# Mutating a nanobody against a bacterial ubiquitin Mut7-C domain-containing protein

The target is a bacterial ubiquitin Mut7-C domain-containing protein, possibly just one domain of it. The binding site combines strands, helical residues and nearby loops, and the binder is a nanobody. All the complexes here are computed models, and the binding outcomes are predictions drawn from them rather than measurements.

Target sequence: MKVTVRLYATLAGYNPEGTGNQPVNVNLSAGSAVGDLVNHLGIEAGAVKHVFIGYKKRSFDYRLSEGEVVAFFPAIAGG

Starting nanobody: QVQLVESGGGSVQPGESLRLSCQASGRSFSLYSMAWYRQAPGKQRELVARILGDKATIYGDSAWGRFTISRDNTRNTVYLQMTSLNVEDTAVYYCNGLERIGGRWSSGDHYWGRGTQVTVSS

Co-folded model of the target and the binder:
Amino acid sequence: MKVTVRLYATLAGYNPEGTGNQPVNVNLSAGSAVGDLVNHLGIEAGAVKHVFIGYKKRSFDYRLSEGEVVAFFPAIAGG
Amino acid sequence: QVQLVESGGGSVQPGESLRLSCQASGRSFSLYSMAWYRQAPGKQRELVARILGDKATIYGDSAWGRFTISRDNTRNTVYLQMTSLNVEDTAVYYCNGLERIGGRWSSGDHYWGRGTQVTVSS
């Protein structure tokens, strides 16, 4: 199952390619949830504030489907 | 720290398959994110495939559906199985290891092999 991940703002440091906001094509097992994707990328759960898929906010329990684009946004901190 | 030695490169005809191997030495191999990159003449080095310590995989656009990365943590080896090769796959293929520092990949050090040549020509 192919899922495209976009990591915004300070989350760009979790991109395993070191390329910032470039999309990452992740191969996941069928039935994987957003939380599983977060764990694979090594992102601390508290670092993600919002998850958007198809312009809708999704929870970490959301089950991913083939070809979805997942956007992760951090908690906004001063600075 | 990890040292990387690639093998399995060579010359093949279009449509054929080739398997690359990368032997890693050093401790904690299973903690490293391992990858294959390639660089064709006159082009920038590009990701082919990456495999994380938990064996989750990431593929570059050119490799999707044709190449498979795998790892054997007991033998400290990462593999790239390449199928349906074409002339545009001709490049030097590099094994890469990436450690995570402070919980972040962007702070980690990359370790590179010397590369192995893959040539696809009729």
């Amino acid at each position: 199952m192919k899922v495209t991940v976009r990591l915004y703002a300070t989350l760009a440091g979790y991109n395993p390619e070191g390329t910032g906001n470039q999309p990452v094509n992740v191969n996941l097992s069928a039935g994987s949830a957003v939380g599983d994707l977060v764990n694979h990328l090594g992102i601390e759960a508290g670092a993600v504030k919002h998850v958007f898929i198809g312009y809708k906010k999704r929870s970490f329990d959301y089950r991913l489907s083939e070809g979805e684009v997942v956007a992760f946004f951090p908690a906004i901190a001063g600075g | 720290q990890v040292q990387l030695v690639e093998s399995g490169g060579g010359s093949v005809q279009p449509g054929e398959s080739l398997r690359l191997s990368c032997q890693a030495s050093g401790r904690s191999f299973s903690l490293y994110s391992m990858a294959w990159y390639r660089q064709a003449p006159g082009k920038q080095r590009e990701l082919v495939a990456r495999i994380l310590g938990d064996k989750a995989t990431i593929y570059g656009d050119s490799a999707w559906g044709r190449f498979t990365i795998s790892r054997d943590n007991t033998r400290n080896t990462v593999y790239l199985q390449m199928t349906s090769l074409n002339v545009e796959d001709t490049a030097v293929y590099y094994c890469n290891g990436l450690e995570r520092i402070g919980g972040r990949w962007s702070s980690g050090d990359h370790y590179w092999g010397r590369g192995t040549q893959v040539t696809v020509s009729s």

Numbering runs sequentially along each chain, not by an antibody scheme. On the target, the site takes in strand residues K2 and V24–L28, helical residues G13, Y14, H40 and L41, and loop residues N15–G18 and G42. The nanobody's CDR2 pairs backbone to backbone with target N25 and N27, CDR3 lies over target G13–P16, and binder Y37, L47 and R50 surround target E17.

Each mutant is built on and compared with the reference, the best design so far, which is initially the starting nanobody. Mutations are always in the binder.

## 1. I58W, L98E, R100L

In CDR2, I58 rests against target V24 and V26. In CDR3, L98 contacts target P16, while R100 only grazes L41 and G42. The predicted effect of changing all three is strongly unfavorable, and the mutant has no reliable docked position. A bulky indole may crowd the valines, or glutamate may suit the proline poorly, but the effects can't be separated.

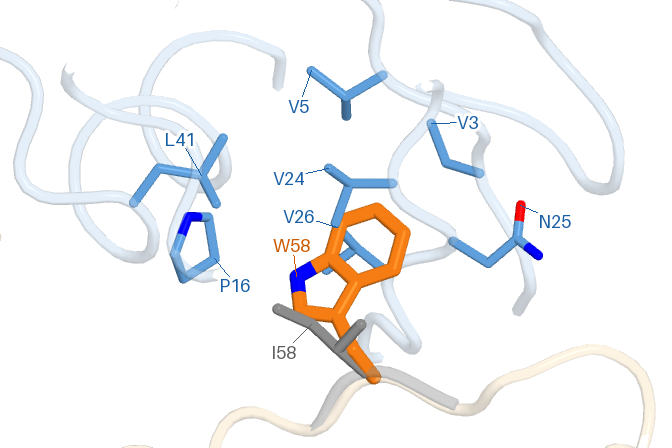
I58W overlaid on the reference pose near target V24, V26 and L41, with the old side chain gray, the new one orange and target residues blue. Throughout, dashed lines are the polar contacts of just the one model drawn; a bond that most other predictions lack is treated as absent in the text.

## 2. R50L

R50, in CDR2, lies against target P16 and E17 and forms a salt bridge with the glutamate. The leucine variant is predicted to bind worse and is dropped. No dependable complex emerges, probably because leucine leaves the E17 carboxylate without a countercharge.

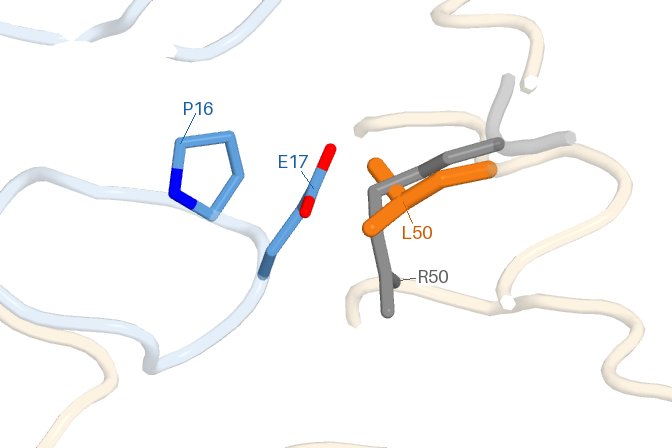
R50L beside target P16 and E17.

## 3. I58T, Y59W, R104D

I58 covers the target's two valines, and Y59 pairs with the N25 backbone while leaning on N27. R104, in CDR3, touches target Y14 and hydrogen-bonds to the T10 backbone. The prediction here is sharply reduced binding, with no settled pose. Threonine gives up hydrophobic surface, tryptophan adds bulk and aspartate reverses a charge, and any of these could be responsible.

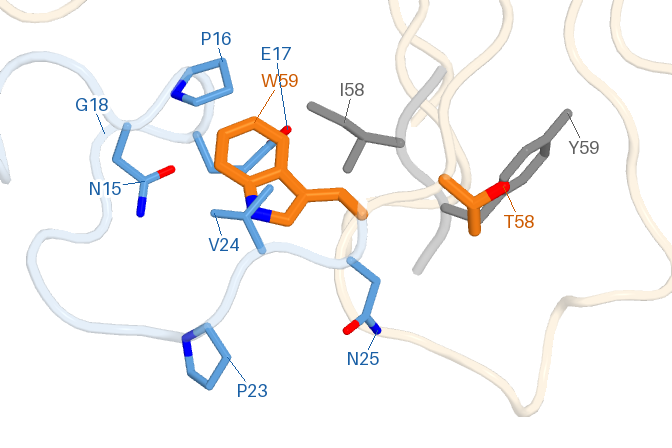
Y59W and I58T overlaid on the reference pose near target P16, E17, V24 and N25.

## 4. A56I

A56, in CDR2, touches only target H40. Isoleucine is expected to leave binding about as it is, so the reference stays. The larger side chain reaches V26 and L41 as well as H40. Meanwhile, binder Y37 loses its hydrogen bond to E17, and R50 its close packing with P16 and E17. The hydrophobic gain and the loosening around E17 may cancel.

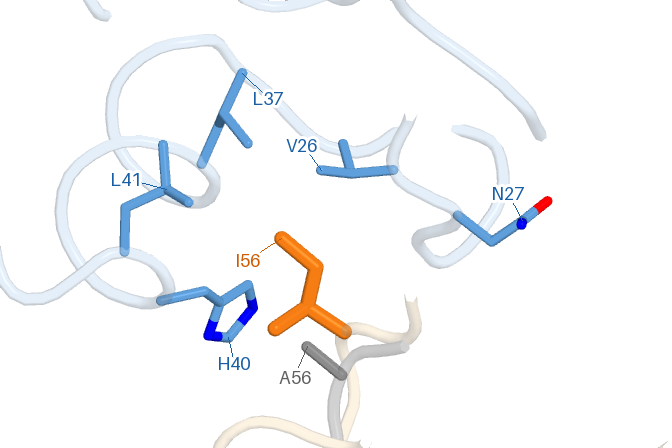
A56I among target V26, H40 and L41.

## 5. R50Y, Y59S, R104I

R50 supplies the salt bridge to target E17, Y59 lies along N25 and N27, and R104 meets T10 and Y14. The model estimates that these replacements greatly diminish binding, and it cannot place the nanobody with confidence. Loss of the salt bridge is a plausible contributor, given mutant 2, though it isn't isolated here.

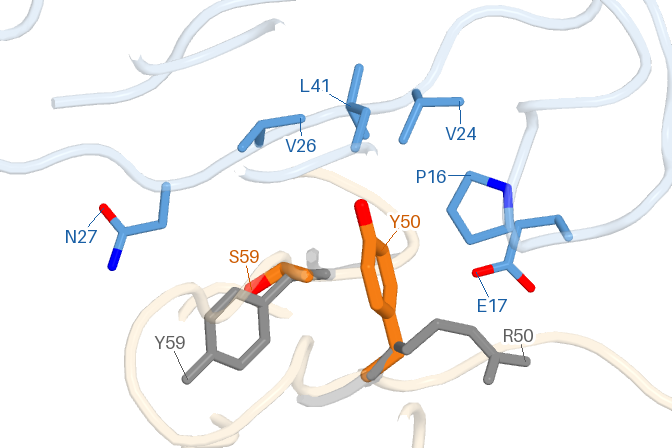
R50Y and Y59S overlaid on the reference pose near target P16, E17 and N27.

## 6. D54Q, Y59S, W105I

D54, in CDR2, hydrogen-bonds to target H40, and Y59 runs beside N25 and N27. W105, in CDR3, pairs with the target G13 backbone and spreads over Y14, N15 and P16. The combination is computed to be unfavorable, leaving the pose uncertain. Isoleucine can't match an indole's broad face, which may matter, but the CDR2 changes could equally be at fault.

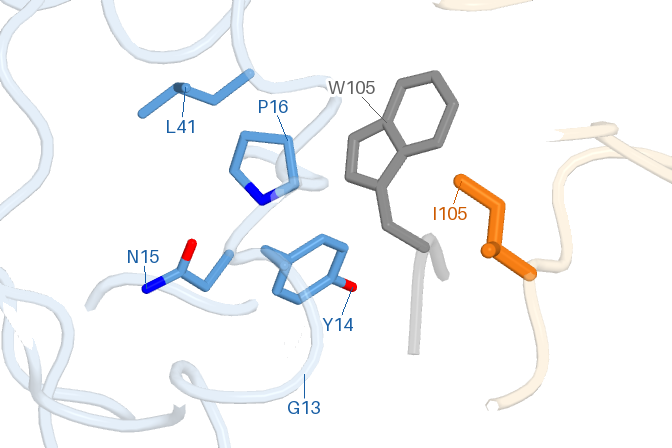
W105I overlaid on the reference pose near target G13, Y14, N15 and P16.

## 7. Y59R

Y59 bonds to target N25 through its backbone and rests against N27. The arginine variant is a weaker binder in the prediction, with no well-defined complex. Arginine could make the same backbone bond, so the side chain is the likely cause. Perhaps a long, flexible cation supports the strand pairing less well than a ring.

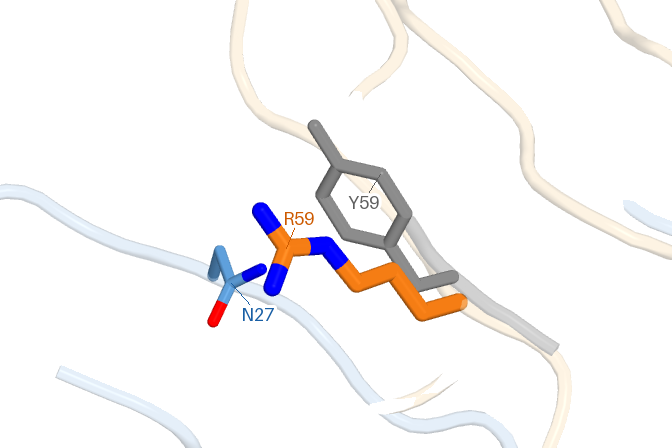
Y59R next to target N27.

## 8. R50L, L52F, R104I

R50 pairs with target E17, L52 in CDR2 just brushes H40, and R104 contacts T10 and Y14. The predicted result is a large loss of binding, and docking becomes unreliable. The loss exceeds that for R50L alone, suggesting a further cost from L52F, R104I or both.

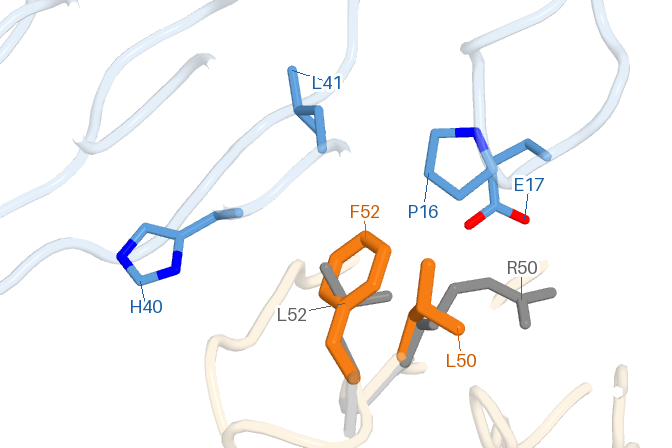
R50L and L52F overlaid on the reference pose near target P16, E17 and H40.

## 9. I58S, L98M, R100M

I58 sits on target V24 and V26, L98 meets P16, and R100 is at the fringe by L41 and G42. These mutations are expected to weaken binding severely, and no convincing pose is found. I suspect the serine, which is small and polar against two valines, but the methionines can't be excluded.

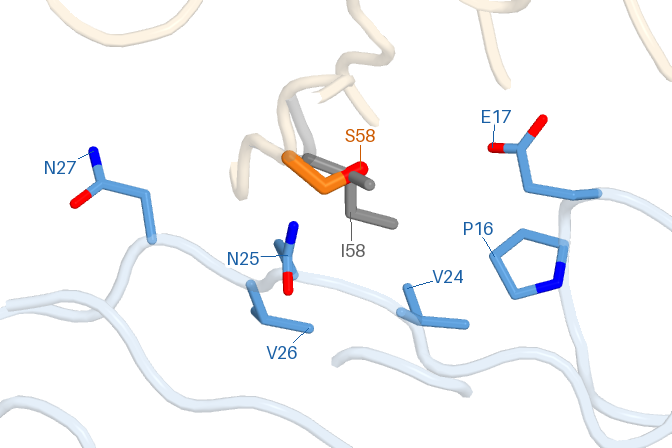
I58S overlaid on the reference pose near target V24, N25 and V26.

## 10. A56Y, T57R, Y59W

Along CDR2, A56 touches target H40, T57 bonds to N27 through backbone pairing and a further hydrogen bond, and Y59 contacts N25 and N27. The model estimates diminished binding, without a trustworthy pose. All three replacements are larger, and together they may crowd the paired strands.

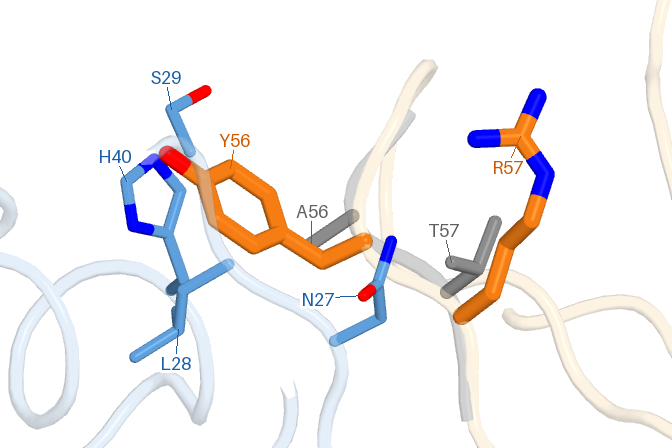
A56Y and T57R near target N27, L28 and H40.

## 11. A56I, I58L, L98A

A56 contacts target H40, I58 contacts V24 and V26, and L98 contacts P16. The predicted effect is favorable, and this mutant becomes the reference, carrying all three mutations forward.

The pose shifts. I56 now meets target V26, L28 and H40, L58 bridges P16, E17 and V26, and A98 makes no lasting contact. Binder K55 comes against H40, while W105 gains contact with L41 and a hydrogen bond to the H40 backbone. As in mutant 4, the Y37 hydrogen bond and R50's close packing are lost.

The shift may seat the nanobody better on the target's hydrophobic residues. Since A56I alone was neutral, the gain seems to need I58L, L98A or both, possibly in concert with A56I.

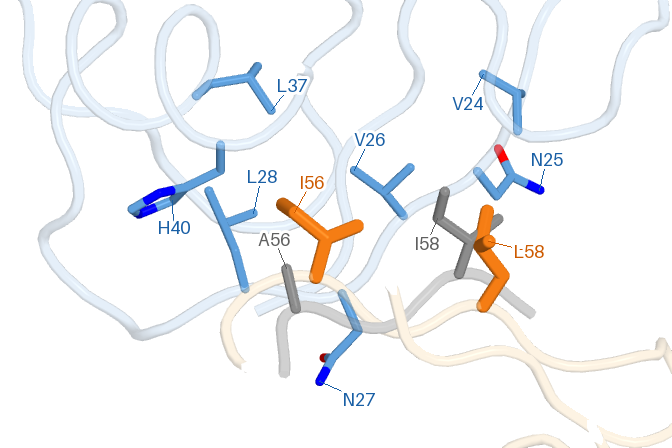
I58L and A56I near target V24, V26, L28 and H40.

## 12. L58M

L58 now lies among target P16, E17 and V26. The methionine variant is predicted to bind far worse, with no stable placement. Hydrophobicity alone is apparently not enough: the spot may need a compact, branched side chain rather than a long, flexible one.

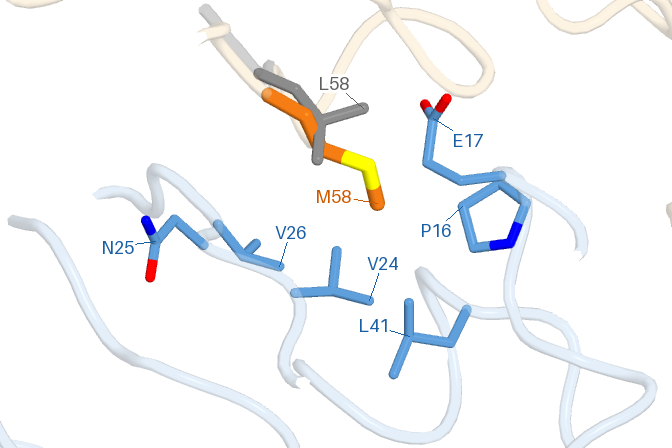
L58M among target P16, E17, V24 and V26.

## 13. L52A, K55R, R104Y

In the current reference, L52 contacts target P16, K55 lies against H40, and R104 rests on Y14. The prediction is much reduced binding, and the pose is unresolved. Alanine may leave P16 uncovered, though the other two changes also alter contacting side chains.

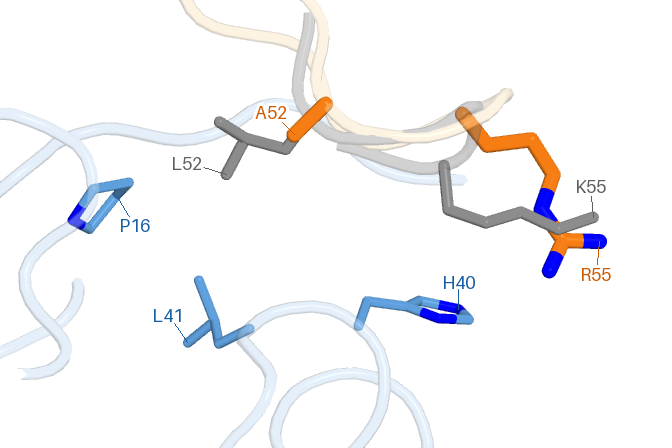
K55R and L52A overlaid on the reference pose near target P16, H40 and L41.

## 14. L52I, L58S, R100E

L52 and L58 both touch target P16, with L58 also reaching E17 and V26, while R100 skims G42. The set is expected to weaken binding greatly, and it yields no credible complex. Serine at 58 again accompanies a large loss, consistent with a need for hydrophobic bulk, but again it comes with other changes.

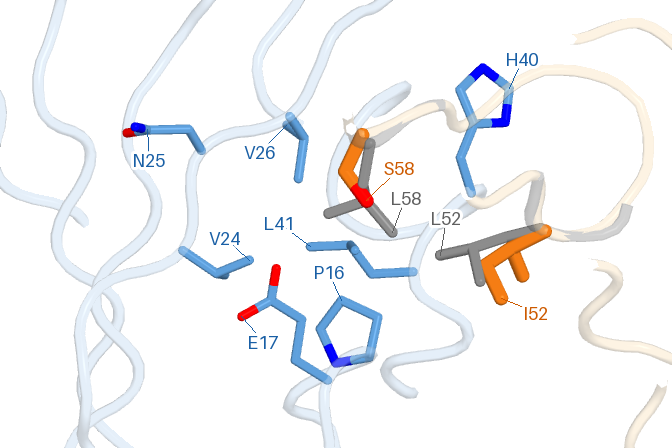
L52I and L58S overlaid on the reference pose near target P16, E17, V26 and H40.

## 15. L58Q

L58 spans the gap between target V26 and the P16–E17 loop. The model estimates that glutamine diminishes binding drastically, and it finds no secure pose. Glutamine is similar in size to leucine, but it is shaped differently and probably puts a polar amide against proline and valine.

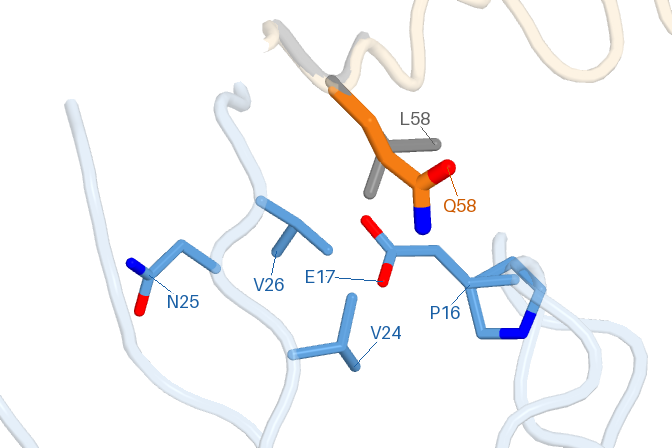
L58Q overlaid on the reference pose near target P16, E17 and V26.

## 16. I56P

I56 nestles against target V26, L28 and H40. Proline is computed to be highly unfavorable, and the docking is uncertain. Even alanine is tolerated here in the starting design, so the likelier problem is proline's constrained backbone, right beside the pairing of binder T57 with target N27.

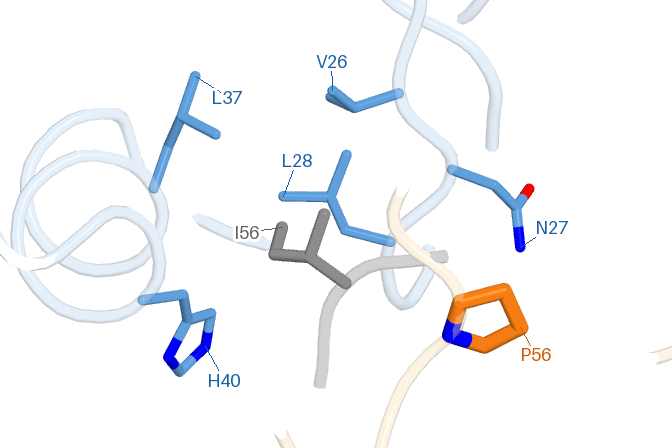
I56P overlaid on the reference pose near target V26, L28 and H40.

## 17. Y59H

Since the pose shifted, Y59 has had no persistent contact with the target. The histidine variant is predicted to bind better and is kept as the new reference.

H59 restores backbone pairing with target N25 and makes another hydrogen bond to it, also from the backbone. Binder Y37 and R50 regain their hydrogen bond and close packing with E17, and I56 reaches L41, although T57 gives up its extra hydrogen bond to N27. The new bonds at 59 come from the main chain, so the smaller ring may simply let the strands settle together.

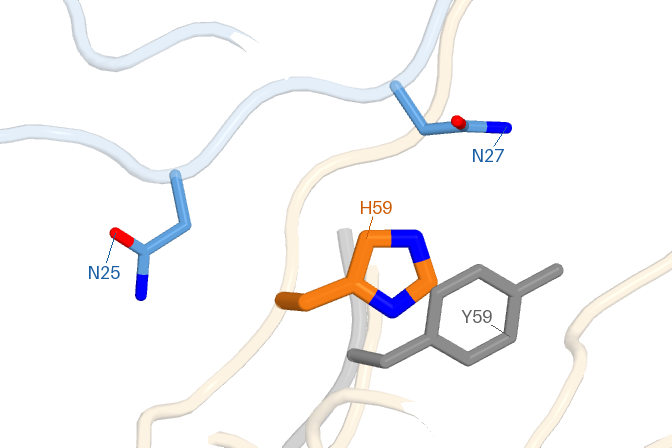
Y59H beside target N25 and N27.

## 18. L58D

L58 now touches target V24 as well as P16, E17 and V26. The prediction for aspartate is a steep drop in binding, with no reliable pose. Although branched like leucine, it would probably bury a negative charge among nonpolar residues and next to the acidic E17.

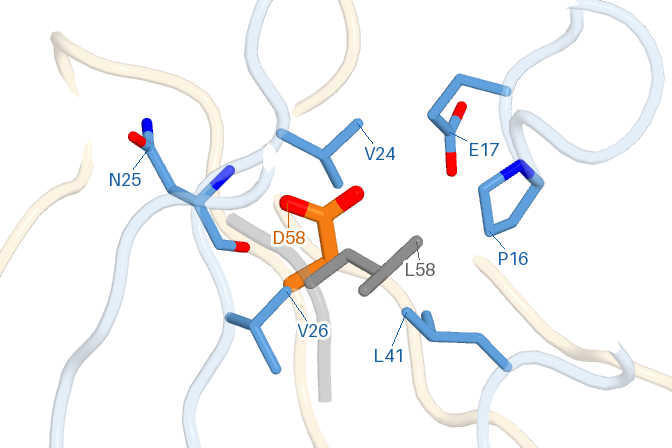
L58D overlaid on the reference pose near target P16, E17, V24 and V26.

## 19. R50S

R50 lies against target E17 and still forms the salt bridge. Serine is expected to weaken binding greatly, and the model no longer settles on a complex. As with leucine, the countercharge is gone, and the short side chain probably leaves a gap too.

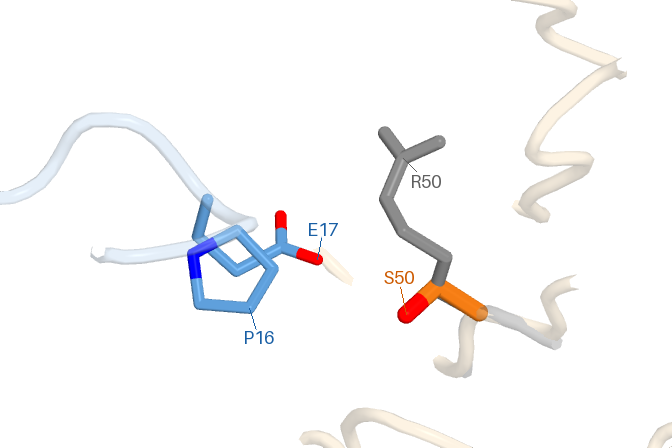
R50S near target P16 and E17.

## The final design and what the target wants

The best design is mutant 17, which carries A56I, I58L, Y59H and L98A. It is predicted to bind far better than the starting nanobody, though confidence in its modelled interface is only moderate.

Final nanobody: QVQLVESGGGSVQPGESLRLSCQASGRSFSLYSMAWYRQAPGKQRELVARILGDKITLHGDSAWGRFTISRDNTRNTVYLQMTSLNVEDTAVYYCNGAERIGGRWSSGDHYWGRGTQVTVSS

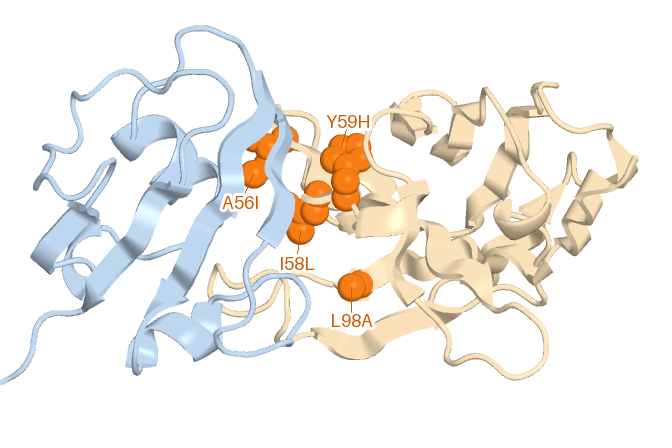
The final complex, with the target pale blue, the nanobody pale orange and the side chains that differ from the start shown as orange spheres.

The predictions favor arginine at binder position 50, pairing with target E17 and supported by binder Y37 and L47. They also favor a branched aliphatic side chain at 58, where leucine fits among target P16, E17, V24 and V26. Methionine, glutamine and aspartate each carry a large predicted cost there.

Around position 58, binder T57 and H59 pair with the backbone of target N27 and N25. A compact ring appears to suit 59, with histidine preferred to tyrosine in the shifted pose. Isoleucine at 56 covers target V26, H40 and L41, though it brings no predicted gain alone, and position 98 can be as small as alanine.

Binder L52, K55, R104 and W105 cover target P16, H40, Y14 and L41. They were changed only in combinations, so keeping them is sensible but their individual importance is unknown. The clearest things to avoid, on these predictions, are losing the positive charge at 50, a polar or unbranched side chain at 58, proline at 56 and arginine at 59.